# Antibody design review: HPr family phosphocarrier protein

The target is an HPr family phosphocarrier protein from Clostridia incertae sedis.

Target sequence: MLKKTIVIRQEEGLSPRVAARLVRHAQSCACRLECAAPGGQISMKSLMGVLSLGLGCGESITLIADGEDEAAAMETMEALLTKEGEE

Starting antibody, with VH and VL each numbered sequentially: VH: DVQLVESGGGLVQPGGSRKLSCAASGFTFSKYAMHWVRQAPEMGLEWVAYIEQGGSEKYYGDTVKGRFTISRDNPKNTLFLQMTSLRSEDTAMYYCARADDYDDLDIYYFSYWGQGTSVTVSS VL: NIMLTQSPSSLAVSAGERVTMSCKSTQSLYLSQLNKNALAWYQQKPGQSPKLLIYWASTRASGVPDRFTGSGSGTDFTLTINSVQPEDLAVYYCHQGFGLDTFGGGTKLEIK

Predicted complex (target, then binder):
Amino acid sequence: MLKKTIVIRQEEGLSPRVAARLVRHAQSCACRLECAAPGGQISMKSLMGVLSLGLGCGESITLIADGEDEAAAMETMEALLTKEGEE
Amino acid sequence: DVQLVESGGGLVQPGGSRKLSCAASGFTFSKYAMHWVRQAPEMGLEWVAYIEQGGSEKYYGDTVKGRFTISRDNPKNTLFLQMTSLRSEDTAMYYCARADDYDDLDIYYFSYWGQGTSVTVSS
Amino acid sequence: NIMLTQSPSSLAVSAGERVTMSCKSTQSLYLSQLNKNALAWYQQKPGQSPKLLIYWASTRASGVPDRFTGSGSGTDFTLTINSVQPEDLAVYYCHQGFGLDTFGGGTKLEIK
């Protein structure tokens, strides 16, 4: 199990575009992928869940990956939140 | 005048391999994500694979993951599906589809489809 | 994964009748920031490739007759054909591309 807090660097935050990319990747992963939130853990495979987070650029998200592909999943989720941001 | 023309289908033995091609014309191929969608005889549509415009991001349906590889050659306007470890349940018409983007959100719908190429996996 | 369930699986009507068919999603497809739903409908006539009918749940694609109407929001969507024509004989599929793409199981429309 991996747990990592990531600062969102996508200029648009968790916009519908960023959320769709995160959900698509999460659904392609075998491991459990979740986000720690005030009301409990939210699945990163749930579109409604991810959209409801409402996080902006510069805010933090805490991801939990648990399974066979957890390391690769976490690496790609972090890249989606931090690297390809400027459009 | 957007055209997508699939080829490379045919009869193949279980456990065999086959590479499908889709020739694209009438649009700037490298600006569009591309998909493969299949339809078994008398069945519904099943999404197979996705490839991003530059070819770096790829995703697969659960039933083909680990056995199929999508790729593209942007200079040649060609999409590919490399199939391996073929099974009888892979028997289907295979369509390539151009993904159009909902307001640049990377959320897709399929505005253009090819005519399909038939793959039969005979036991 | 986002599952789409279509109903009925098939129906038969006379030309000129009004038909409705349903698509239900296991997750909301509503984008509150745009007040739009990312759902598409396709028509597949016998022996042909699928053809786009509707995107954004209710926007007709180019060349699609006015008798085709998409409606609904969130998890519940409807395709309506106001006055069915003989050439509307087809299977109709709903589709979402938010996450990994999925299609509904289809609704087969037959003309008596």

All structures and binding outcomes here are computed rather than measured.

## The VH loops and target residues 16 to 28

The first mutant swaps Y to K at VH position 59, D to G at VH 106 and L to R at VL 31. Relative to the start, it is predicted to strongly disfavor complex formation. VH Y59 originally lies against target R24, H25 and S28, VH D106 forms salt bridges with target R17 and R21, and VL L31 grazes target P16 and L51. The mutant cannot be placed reliably, but removing an acid and adding positive charges probably suits this arginine-rich surface poorly.

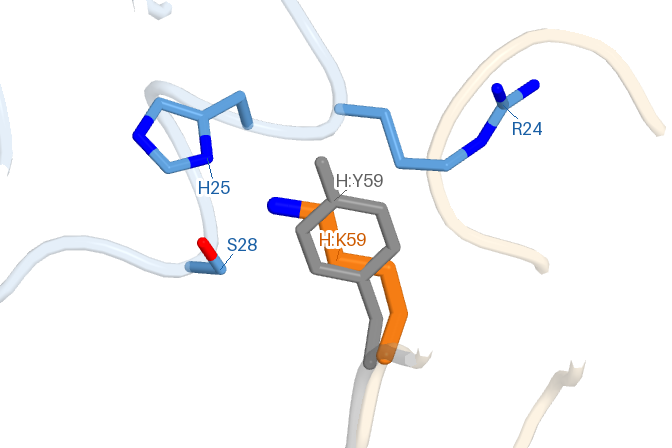
Y to K at VH 59, overlaid on the earlier pose, with the old side chain gray, the new orange, and target R24, H25 and S28 blue. Throughout, dashed lines are the polar contacts of just the one model drawn; some don't hold up in repeat predictions, and the text doesn't count them.

The mutant with I to F at VH position 107 and Q to Y at VL 33 loses much of its predicted affinity. The original residues rest on target A20 and P16, respectively. Aromatic rings may crowd these sites, though there is no dependable model to check.

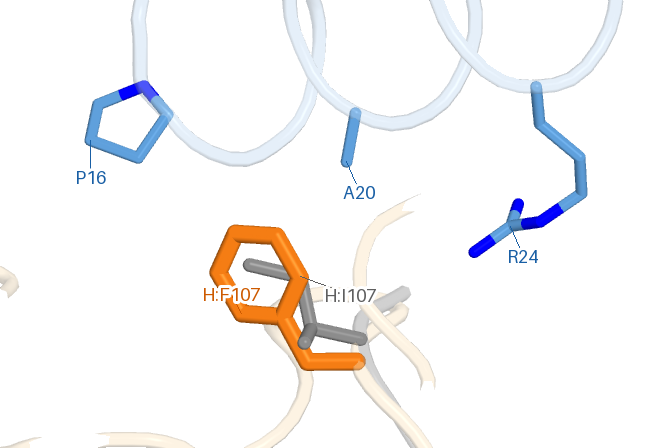
I to F at VH 107, with target P16, A20 and R24.

With Y to S at VH position 59, I to L at VH 107 and Y to F at VH 108, the complex is expected to form far less readily. Beforehand, both tyrosines contact target R24 and the isoleucine meets target A20. The new arrangement is uncertain. Losing the ring at VH 59 is the most drastic change, but its effect is not isolated.

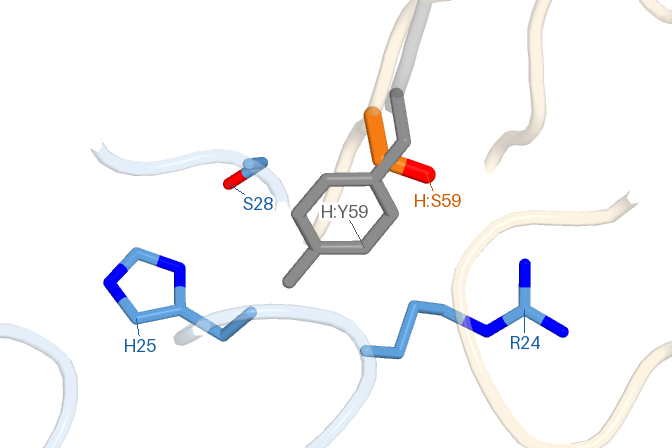
Y to S at VH 59, with target R24, H25 and S28.

## CDR-H3, the VL loops and the patch around target L47

Swapping L to T at VH position 105 and S to G at VL 28 is predicted to favor complex formation. The smaller threonine meets target P16 instead of R17, and the faint contact of VL 28 shifts from target L47 to M48. Hydrogen bonds to target H25 and R24 and the salt bridge to R17 disappear, so the contacts do not readily explain the gain. Both swaps carry forward.

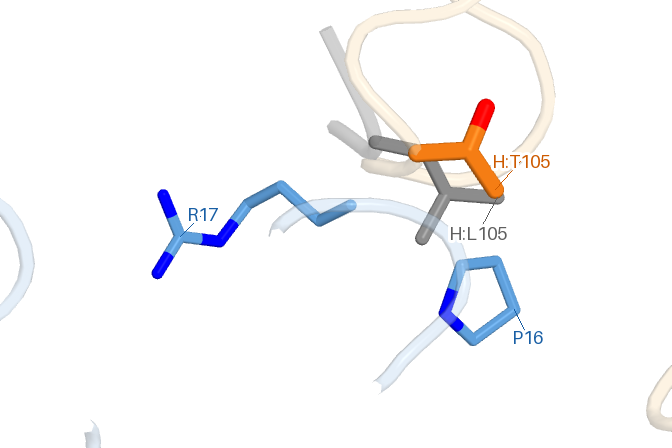
L to T at VH 105, with target P16 and R17.

The mutant adding Q to E at VH position 53, Y to L at VH 102 and F to M at VL 98 gains predicted affinity. Neither VH position contacts the target steadily, before or after. At VL 98, phenylalanine touches target L47, whereas methionine also reaches M48. VH I107 moves from target A20 to L47, where VL L31 joins it, and VL Q33 leaves target P16 to hydrogen-bond with the target L51 backbone. Flexible methionine may fit this hydrophobic patch better, although the VH swaps could contribute. All three are kept.

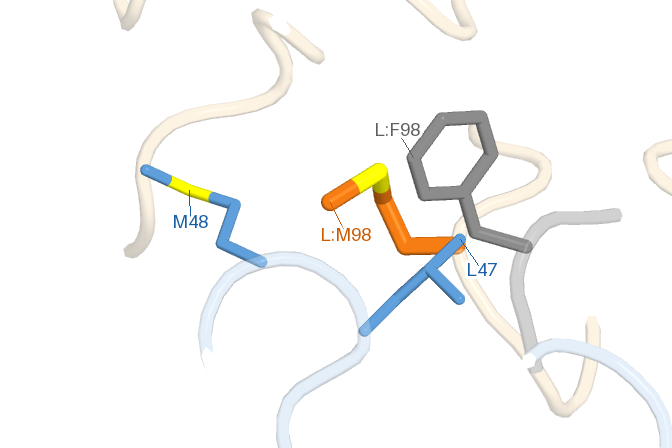
F to M at VL 98, with target L47 and M48.

After S to R at VH position 56 and D to E at VH 106, the modelled complex forms less readily. VH 56 loses a glancing contact with target K83. VH 106 still touches target R17 but gives up its salt bridges to R21 and R24 and its backbone hydrogen bond to R24, while VL L34 leaves target P16. Glutamate retains the charge, so its extra length may be the difficulty, as may the added arginine.

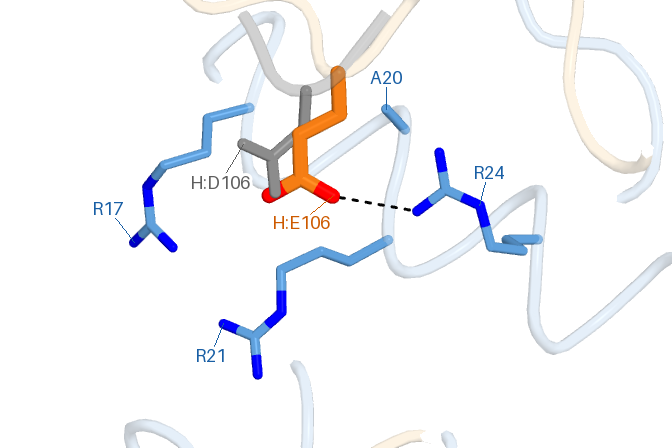
D to E at VH 106, with target R17, A20, R21 and R24.

Against the best design so far, L to F at VL position 34 with L to I at VL 100 is predicted to strongly disfavor binding. VL 34 stays on target P16. VL 100 holds target Q27 but loses R24 and S28, while VH Y50 gains a hydrogen bond to target R24. Isoleucine branches nearer the backbone and may not cover the helix as leucine does.

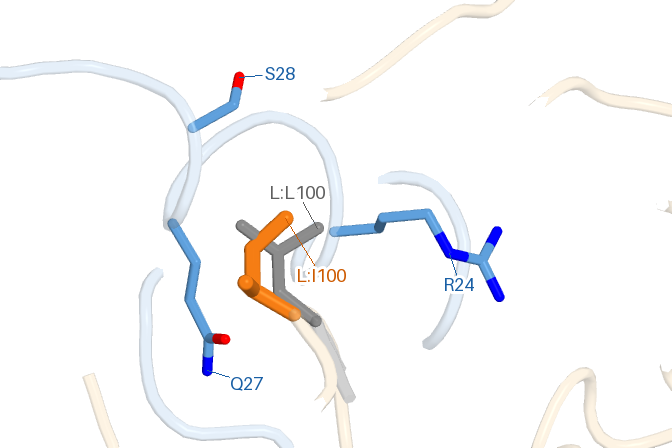
L to I at VL 100, with target R24, Q27 and S28.

The mutant reverting T to L at VH position 105, G to S at VL 28 and M to F at VL 98 drops sharply in predicted affinity. The leucine returns to target R17 and the serine brushes target L47. The phenylalanine contacts target A19, A20, V23 and L47, and some earlier hydrogen bonds return. However, VH Y50, VH I107 and VL Q33 lose their contacts with target R24, L47 and the L51 backbone, respectively. A well-packed residue evidently need not mean a better interface.

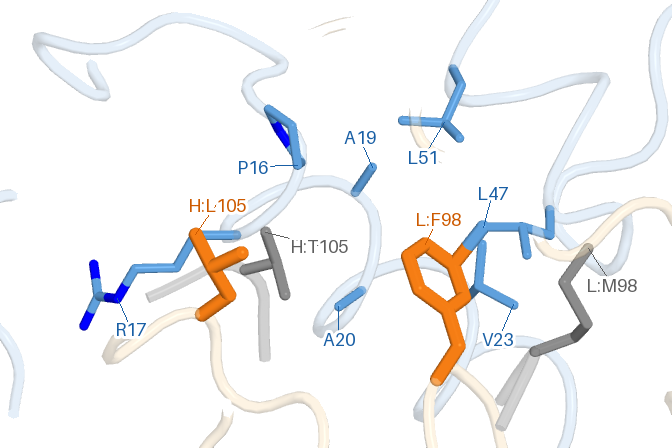
M to F at VL 98 and T to L at VH 105, with target P16, R17, A19, A20, V23, L47 and L51.

## The rim near target P16, R17 and M48

With D to N at VH position 104 and G to K at VL 28, the complex is expected to form less readily. VH 104 only skims target R17 in either form. The lysine settles against target M48, which glycine merely grazes, and VL M98 loses that contact. Competition for M48 or a more positive binder could explain the loss.

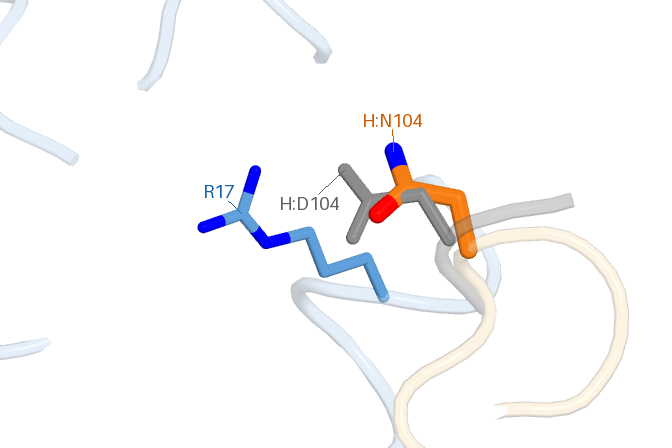
D to N at VH 104, with target R17.

Swapping Y to H at VH position 50, S to A at VH 56 and Q to L at VL 33 leaves predicted complex formation about unchanged. Histidine preserves the ring contact with target R24, and alanine drops the faint touch on target K83. Leucine trades packing and hydrogen bonding at target L51 for contact with P16, suggesting that this bond is dispensable. The swaps are not kept.

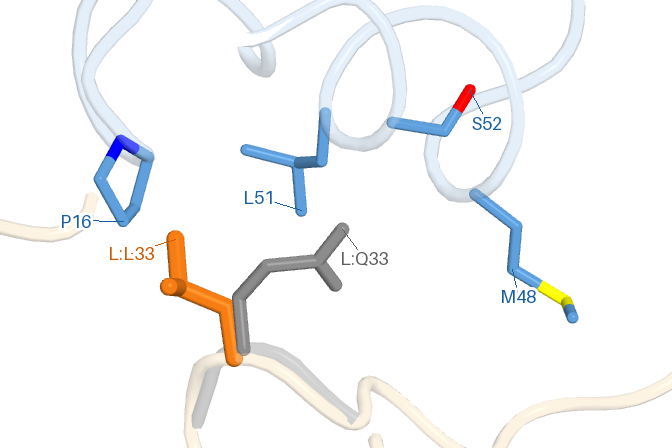
Q to L at VL 33, with target P16, M48, L51 and S52.

The mutant with T to L at VH position 105 and Q to F at VL 33 loses much of its predicted affinity. VH 105 stays on target P16, and VL 33 moves there from target L51. VH Y50, D106 and I107 lose their packing against target R24, R17 and L47, respectively. Since leucine at VL 33 makes the same move without evident cost, the combined bulk here may be displacing the VH loops.

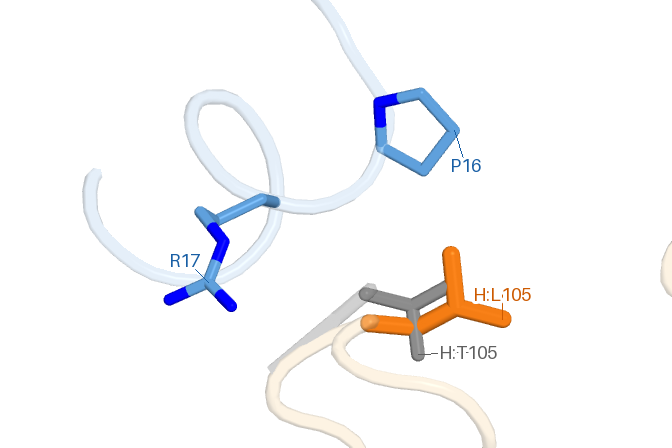
T to L at VH 105, with target P16 and R17.

## CDR-H2, CDR-L3 and the surroundings of target R24

After Y to N at VH position 50 and Y to E at VH 59, the modelled complex forms far less readily. Both tyrosines lie against target R24, with VH Y59 also covering target H25 and S28. No trustworthy structure emerges, but the result suggests that smaller polar groups, even an acid, cannot replace these rings.

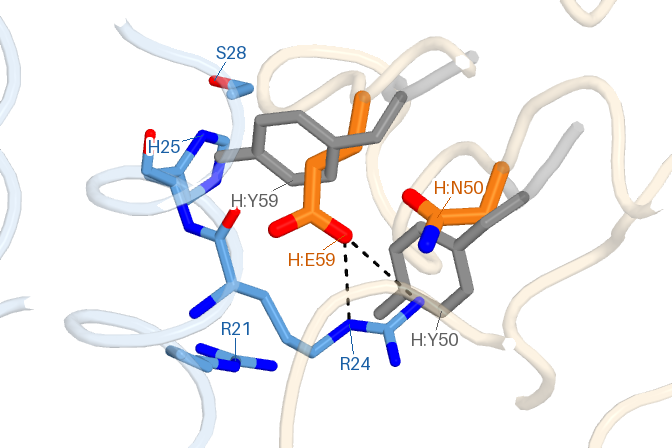
Y to E at VH 59 and Y to N at VH 50, with target R21, R24, H25 and S28.

Relative to the best design so far, Y to E at VH position 108 with G to H at VL 99 is predicted to heavily disfavor the complex. The tyrosine flanks target R24, and the glycine just reaches target V23, R24 and Q27. The mutant's placement is unresolved; lost aromatic packing and too little room for histidine are both plausible causes.

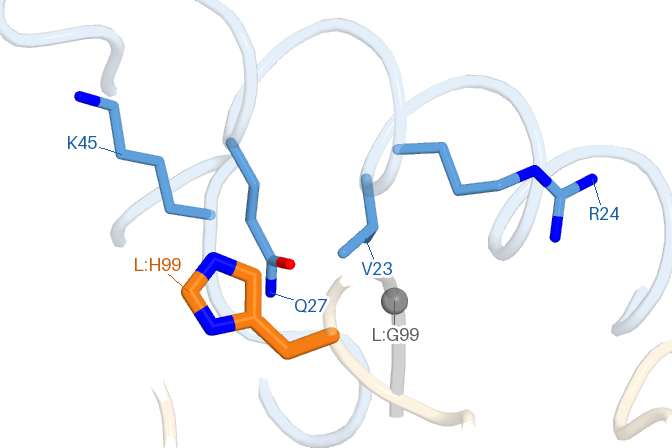
G to H at VL 99, overlaid on the earlier pose, with target V23, R24, Q27 and K45.

The mutant with Y to L at VH position 59 and L to V at VL 100 falls steeply in predicted affinity. Both positions lose target S28, and VL 100 also loses target R24. CDR-H3 gives up packing at target P16 and L47 and its backbone hydrogen bond to R24. The shorter side chains may be unable to hold the helix in place.

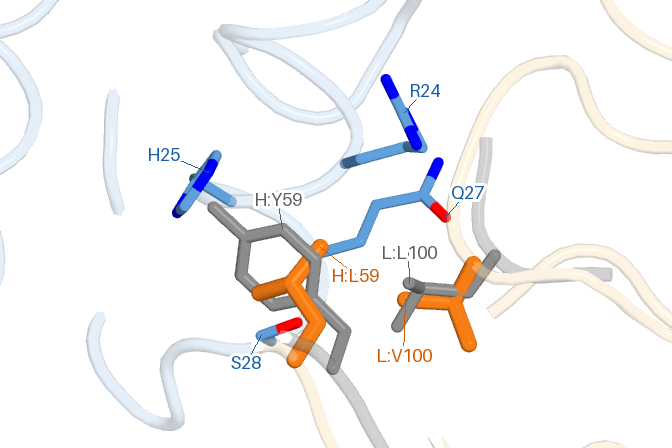
L to V at VL 100 and Y to L at VH 59, with target R24, H25, Q27 and S28.

With E to Q at VH position 57 and A to G at VH 99, the complex is expected to form more readily. VH E57 pairs with target R21 in the starting design, but by now sits near the like-charged target E86. Neutral glutamine lightly touches target L80, and VH Y59 regains its hydrogen bond to target H25. Relief of repulsion is a likely cause, though VH 99, without steady target contact in either form, could act through loop shape. Both swaps carry forward.

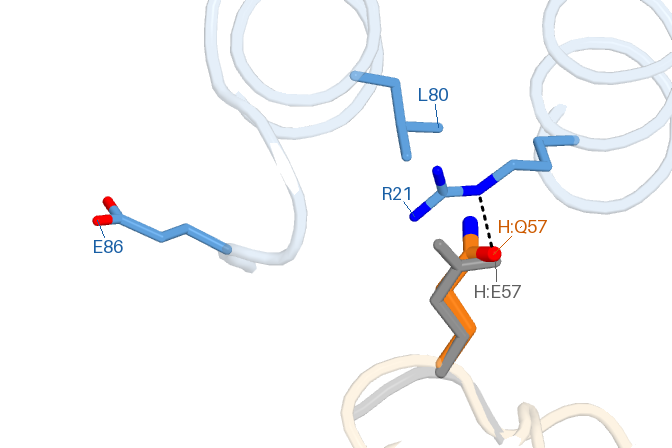
E to Q at VH 57, with target R21, L80 and E86.

Swapping M to N at VL position 98 and L to V at VL 100 is predicted to strongly disfavor complex formation. The methionine covers target L47 and M48, and the leucine spans target R24, Q27 and S28. The new contacts cannot be modelled reliably, but polar asparagine probably suits the hydrophobic patch poorly, and valine may again fall short.

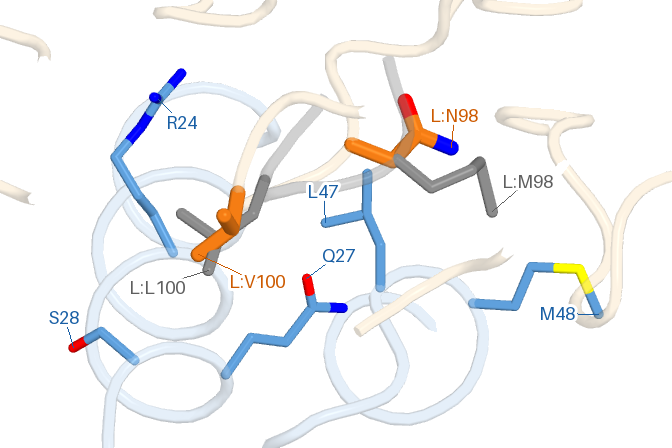
L to V at VL 100 and M to N at VL 98, with target R24, Q27, S28, L47 and M48.

## The whole interface

The best design overall is predicted to bind far better than the start: VH: DVQLVESGGGLVQPGGSRKLSCAASGFTFSKYAMHWVRQAPEMGLEWVAYIEEGGSQKYYGDTVKGRFTISRDNPKNTLFLQMTSLRSEDTAMYYCARGDDLDDTDIYYFSYWGQGTSVTVSS VL: NIMLTQSPSSLAVSAGERVTMSCKSTQGLYLSQLNKNALAWYQQKPGQSPKLLIYWASTRASGVPDRFTGSGSGTDFTLTINSVQPEDLAVYYCHQGMGLDTFGGGTKLEIK

Its new residues are VH E53, Q57, G99, L102 and T105, and VL G28 and M98.

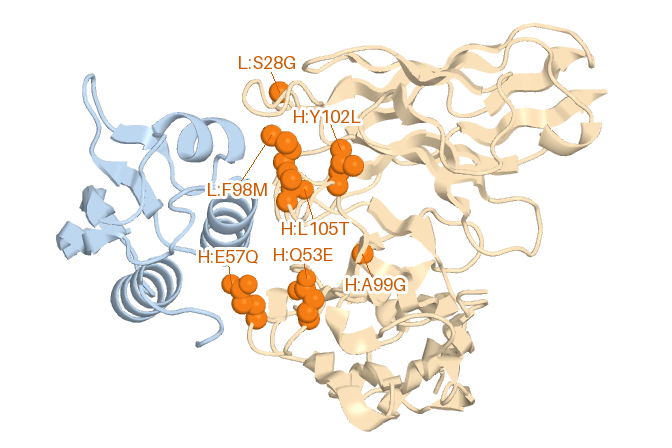
The final complex, with the target pale blue, the binder pale orange and side chains that differ from the start as orange spheres.

The predictions favor a binder that surrounds target R24 with rings at VH 50, 59 and 108. Tyrosine serves at each, and histidine appears tolerable at VH 50. Along the same helix, they favor aspartate at VH 106, glycine at VL 99 and leucine at VL 100. The target patch of L47, M48 and L51 suits nonaromatic hydrophobic partners, supplied by VL M98, VL L31 and VH I107. At the edges, the preference is for a small threonine at VH 105 and a neutral glutamine at VH 57.

Because every mutant combines swaps, these preferences remain inferences. The predictions argue against adding positive charge, removing the rings around target R24, shortening or rebranching VL L100, and placing bulky aromatics near target P16.